# Side-chain substitutions in a minibinder for a Helicobacter tRNA ligase domain

A helical leucine, surrounded by aromatic side chains from the binder, marked the site studied here. The target was a *Helicobacter* protein containing a His/Gly/Thr/Pro-type tRNA ligase C-terminal domain, and the binder had 77 residues. All structures and effects described below came from computational predictions assessed at the interface, and none was measured.

Target sequence: NMNIFEVVIIISNIKDSAQSEYARQIYEKLKQEGIDVLLDERDERFGAKMKDFELLGFNHALIVGKGLNEGKIEFIKREGLERQEMPSADKDVLVAQILESIK

Starting binder: QDISAYFFKIVFAVIDEIIKKNIKKKEIDDVVKDIVKKVVKEENIDDKIFRKKLYRKAKVFILNFYDENYDEFIKKQ

That leucine, target L56, lay against F8 and F12 of the binder's first helix and F61 and F65 of its third. Binder F7 rested on target F5 and L38, while binder D2 and S4 hydrogen-bonded to target Y27. Binder K57, V60 and N64 met the target's N-terminal loop. Each mutant was made from, and compared with, the best design so far, called the incumbent.

## 1. F8Y and E72F

Together, F8Y and E72F were predicted to improve binding. On the first helix, Y8 kept the phenylalanine's contacts with target L38, D40, R42 and L56 and added a hydrogen bond to D40. Tyrosine plausibly suited this partly greasy, partly charged patch by offering both a ring and a hydroxyl. Position 72, on the third helix, had no stable contact before or after. The gain could not be assigned to either substitution alone, and both entered the incumbent.

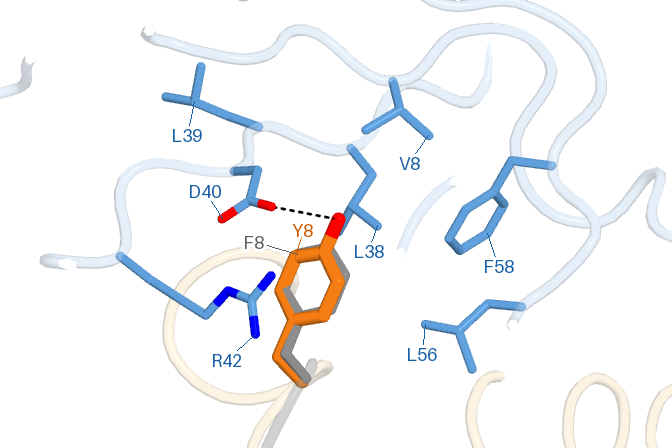
Binder F8Y beside target L38, D40, R42 and L56, with the old side chain in gray, the new one in orange and target residues in blue. Each close-up shows one of several predicted models, with close polar atoms joined by dashes; the discussion ignores those that don't recur across predictions.

## 2. Y8D

Y8D was predicted to impair binding severely, and the mutant could not be placed reliably on the target. Aspartate removed the ring that had covered target L38 and L56 and would have brought a negative charge near target D40. Either could explain the loss, and Y8 was retained.

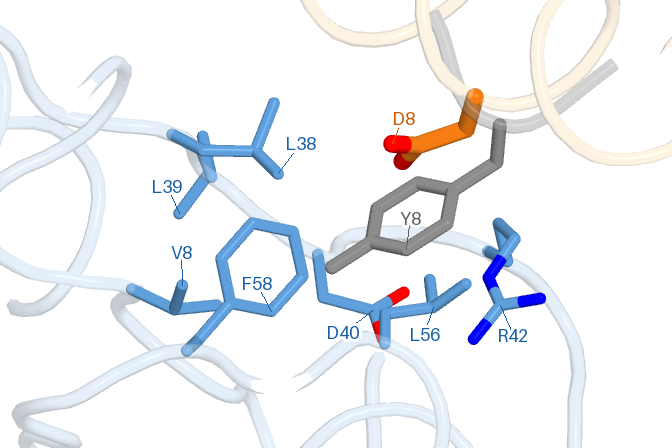
Y8D laid onto the earlier design's pose, near target L38, D40, R42 and L56.

## 3. I15K

Weaker binding was predicted for I15K, which was discarded. The first-helix isoleucine had only grazed target L56, and lysine made no lasting contact, although binder F72 now reached that leucine. Such small differences explained little, but a charge may have been unwelcome beside the hydrophobic patch.

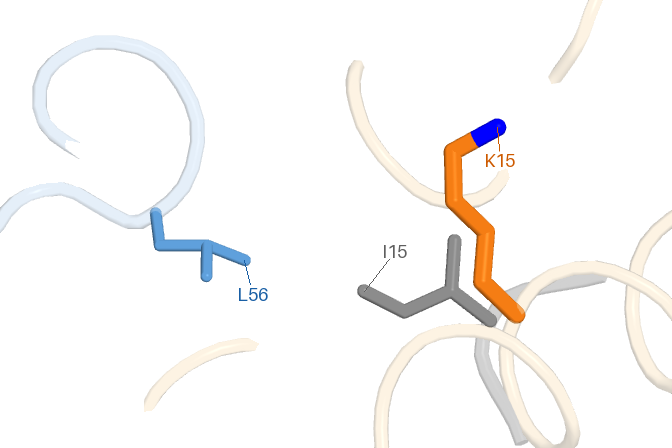
I15K near target L56.

## 4. F7H

With F7H, predicted binding was greatly impaired, and no dependable pose emerged. Binder F7 had nestled against target F5 and L38. Histidine is also aromatic, but smaller and more polar, so it was probably a poor partner for these nonpolar side chains. The phenylalanine stayed.

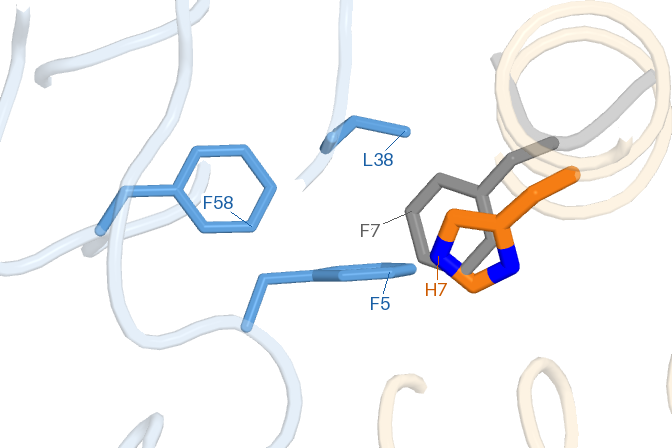
F7H laid onto the earlier design's pose, beside target F5, L38 and F58.

## 5. F65P

F65P was predicted to impair binding sharply and was set aside. The contact between binder position 65 and target L56 disappeared, while binder F72 and F73 settled against target L55 and L56, respectively. Proline lacks both a large hydrophobic surface and the backbone NH that a helix needs, so it may have distorted the third helix as well as uncovering the leucine.

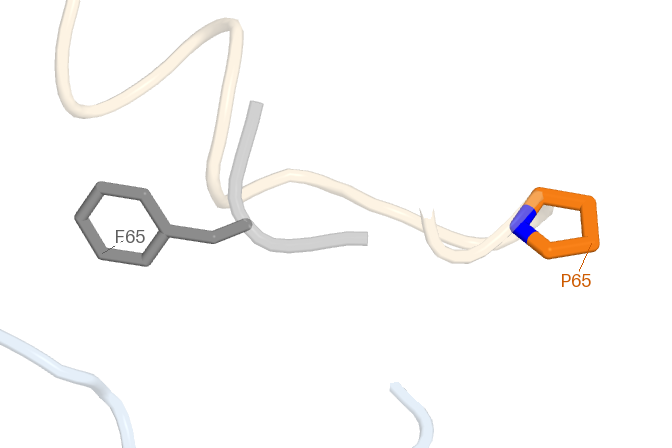
F65P, with the old binder laid onto the new pose and no target residue close enough to be drawn.

## 6. F65I and E68K

Combining F65I with E68K brought a large predicted impairment, and neither was kept. Isoleucine only brushed target L56, suggesting that a shorter, branched side chain lacked phenylalanine's reach. Further along the third helix, binder E68 had hydrogen-bonded to the backbone of target N1, whereas lysine merely lay against that residue. Either change could have contributed.

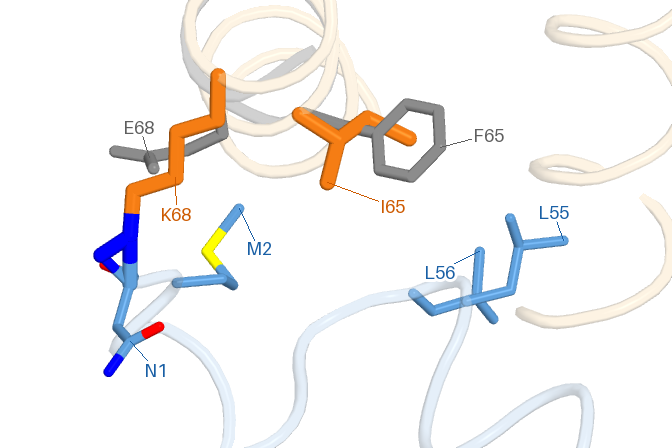
F65I and E68K with target N1, M2, L55 and L56.

## 7. V60Q

V60Q left predicted binding essentially unchanged. Glutamine rested on target I4 as valine had, perhaps using its methylene groups while its amide remained exposed. This third-helix position thus appeared to tolerate polarity, but the incumbent kept valine.

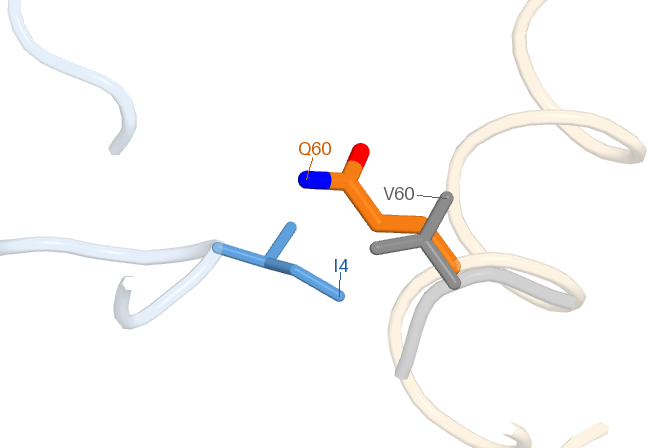
V60Q beside target I4.

## 8. D2E and S4N

The pair D2E and S4N was predicted to impair binding and was not adopted. In the binder's opening loop, E2 kept the hydrogen bond to target Y27 and formed a salt bridge with target K31, but also approached the like-charged target E28. On the first helix, binder N4 preserved serine's hydrogen bonds to target Y27 and the L39 backbone, and also leaned on Y27. Binder I3 gained contact with target F5. Repulsion or crowding may have outweighed these additions, though the contacts did not settle the cause.

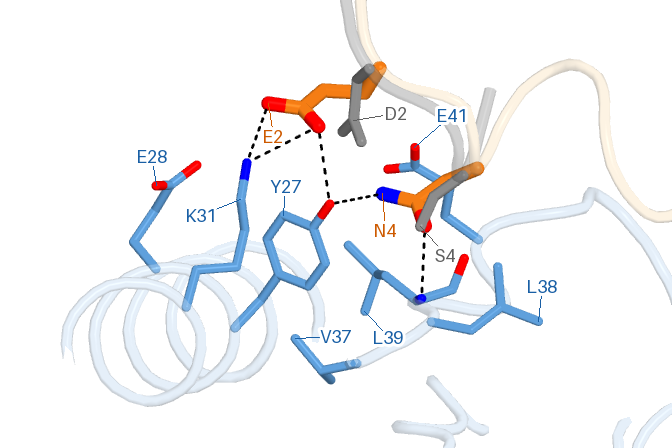
D2E and S4N near target Y27, E28, K31, L39 and E41.

## 9. F7N and Y8K

F7N with Y8K was predicted to impair binding heavily, leaving no trustworthy pose, and both were dropped. The mutant lacked the adjacent rings that had covered target F5, L38 and L56. Lysine might in principle have paired with target D40, but target R42 was also close, and neither new residue offered a comparable nonpolar face.

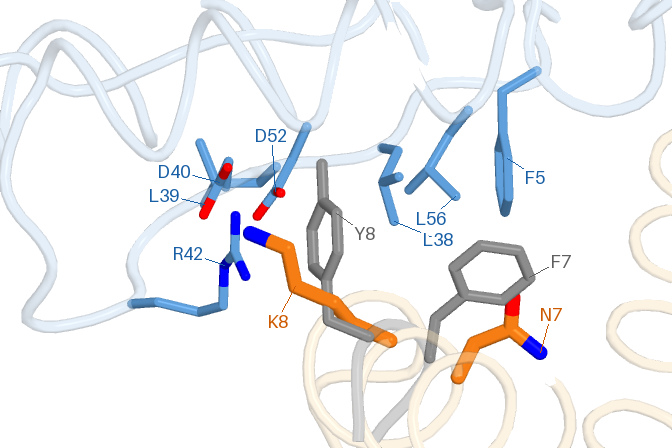
F7N and Y8K laid onto the earlier design's pose, near target F5, L38, D40, R42 and L56.

## 10. F73Y

F73Y was predicted to improve binding and joined the incumbent. Near the end of the third helix, phenylalanine had made no persistent contact, whereas tyrosine lay against target L55. Binder F72 and K76 also came to rest on that leucine. No hydrogen bond from the hydroxyl to the target appeared, so the benefit probably came from better seating of this end of the helix.

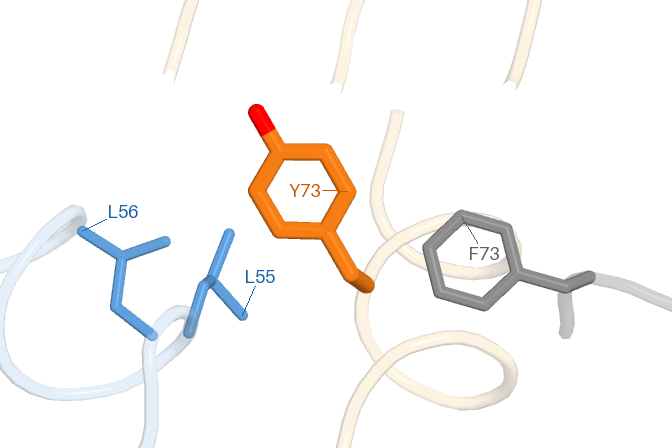
F73Y near target L55 and L56, with the old binder laid onto the new pose.

## 11. K76E

Predicted binding was about the same after K76E, and lysine was kept. Glutamate still leaned on target L55, and binder F61 picked up a contact with target N3. The indifference to charge reversal suggested that position 76 touched the leucine through the aliphatic part of its side chain.

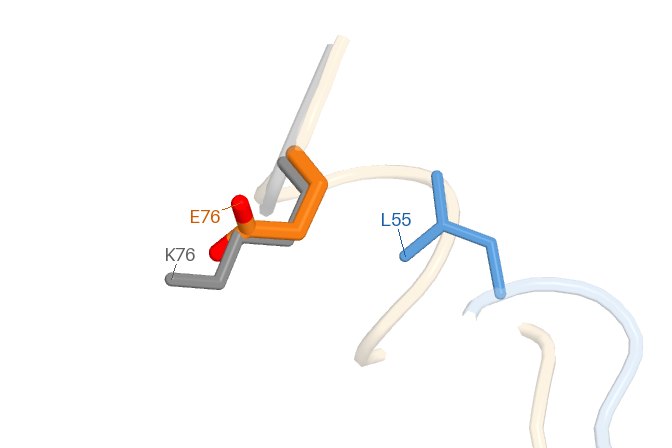
K76E beside target L55.

## 12. K57P and F65I

A severe impairment was predicted for K57P with F65I, so the incumbent stood. Binder K57 had lain on target I4 and formed a salt bridge with target D36. Proline lost that bridge and only skimmed target I4 and F5, while binder I65 again made scant contact with target L56. Binder F61 also left target I4, and binder D2 now neighboured target E28 instead of E41. A disturbed third helix was plausible, but the two substitutions' effects could not be separated.

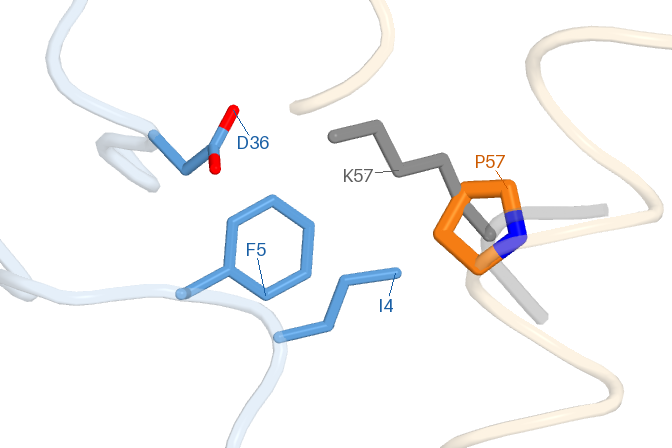
K57P near target I4, F5 and D36.

## 13. E68R

E68R was predicted to impair binding and was not carried forward. Glutamate had rested against target N1, whereas arginine hydrogen-bonded to the backbone of target L56. Meanwhile, binder F72 and K76 lost contact with target L55. The new bond may have come at the cost of displacing the end of the helix.

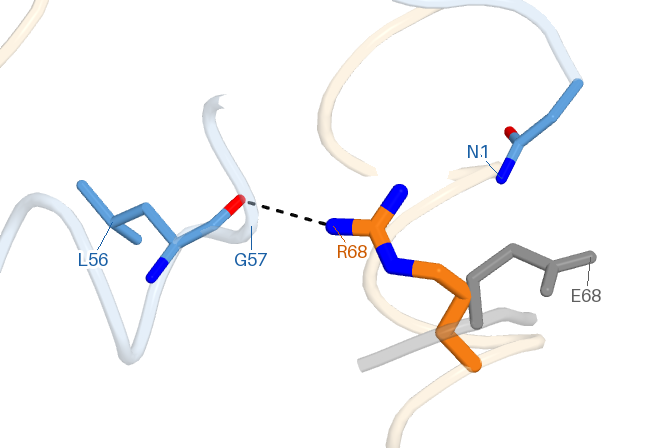
E68R with target N1, L56 and G57.

## 14. S4M

For S4M, the prediction was greatly impaired binding, with no reliable pose. Serine had fitted against target L39, hydrogen-bonding to its backbone and to target Y27. Methionine's side chain could not reproduce those bonds and was probably too bulky for the space. Serine remained.

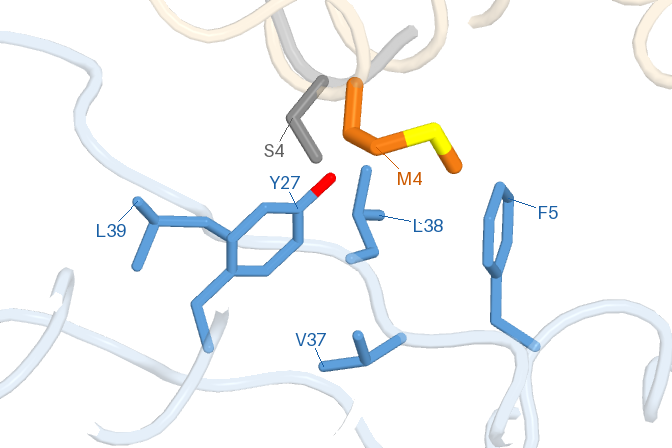
S4M near target F5, Y27, V37, L38 and L39.

## 15. N69V

N69V was predicted to impair binding strongly and was rejected. The third-helix asparagine had only lightly touched target L55, L56 and G57. Valine made no consistent contact, and binder K76 came away from L55. These modest changes did not account for so large an effect, although a β-branched residue may have fitted the helix poorly.

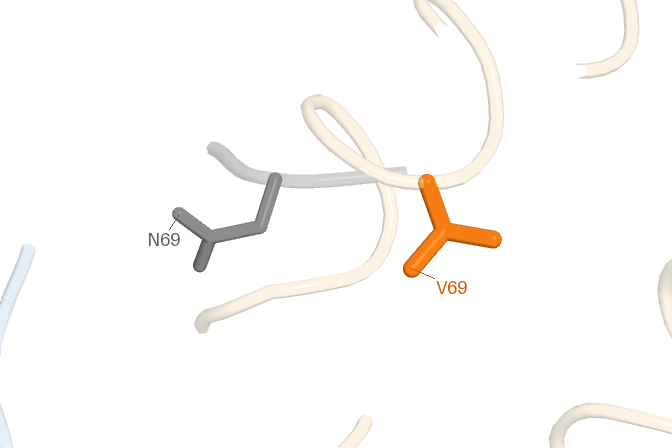
N69V, with the old binder laid onto the new pose and no target residue near enough to be drawn.

## 16. S4E and Y8E

S4E and Y8E together were predicted to impair binding drastically, and neither was retained. No credible pose was found. The pair replaced both the compact hydrogen-bonding serine and the tyrosine ring with acids, near a target surface already bearing D40 and E41. Lost packing and charge repulsion were both likely contributors.

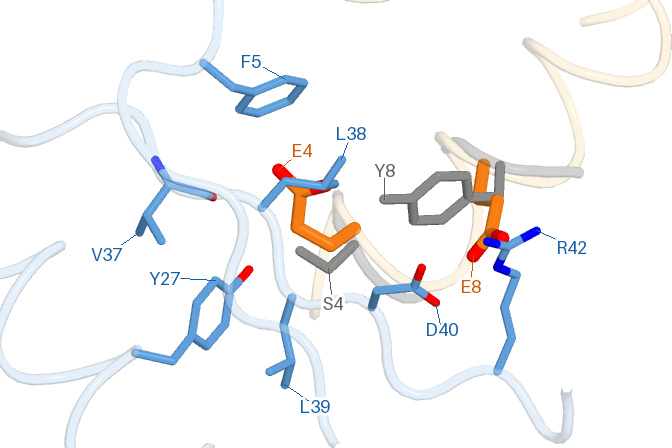
S4E and Y8E laid onto the earlier design's pose, near target Y27, L38, L39, D40 and R42.

## What the target favored

The best design carried F8Y, E72F and F73Y. It was predicted to bind far better than the starting binder, with a confidently modelled interface.

Final binder: QDISAYFYKIVFAVIDEIIKKNIKKKEIDDVVKDIVKKVVKEENIDDKIFRKKLYRKAKVFILNFYDENYDFYIKKQ

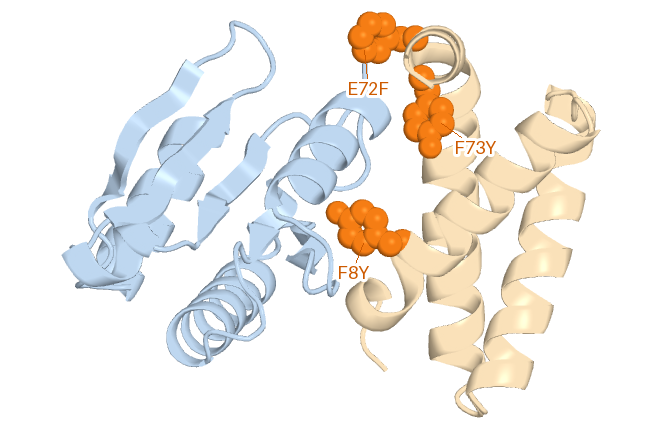
The final complex, with the target in pale blue, the binder in pale orange and side chains differing from the start as orange spheres.

The predictions favored aromatic cover over the target's hydrophobic surface: binder F7 on target F5 and L38, binder F65 on target L56, and binder F72 and Y73 on target L55. At position 8 they favored a ring, with tyrosine also hydrogen-bonding to target D40. Binder F12 and F61 completed the cover of L56, although neither was varied. Position 4 appeared to need a small hydrogen-bonding side chain for target Y27 and the L39 backbone. The best design also retained binder I15, E68 and N69, and the salt bridge from binder K57 to target D36.

Binder position 60 tolerated glutamine, and position 76 either charge. The predictions argued against polar or charged replacements for the rings at 7 and 8, bulk at 4, positive charge at 15 or 68, valine at 69, and proline in the third helix. Additional hydrogen bonds or salt bridges did not by themselves ensure better predicted binding.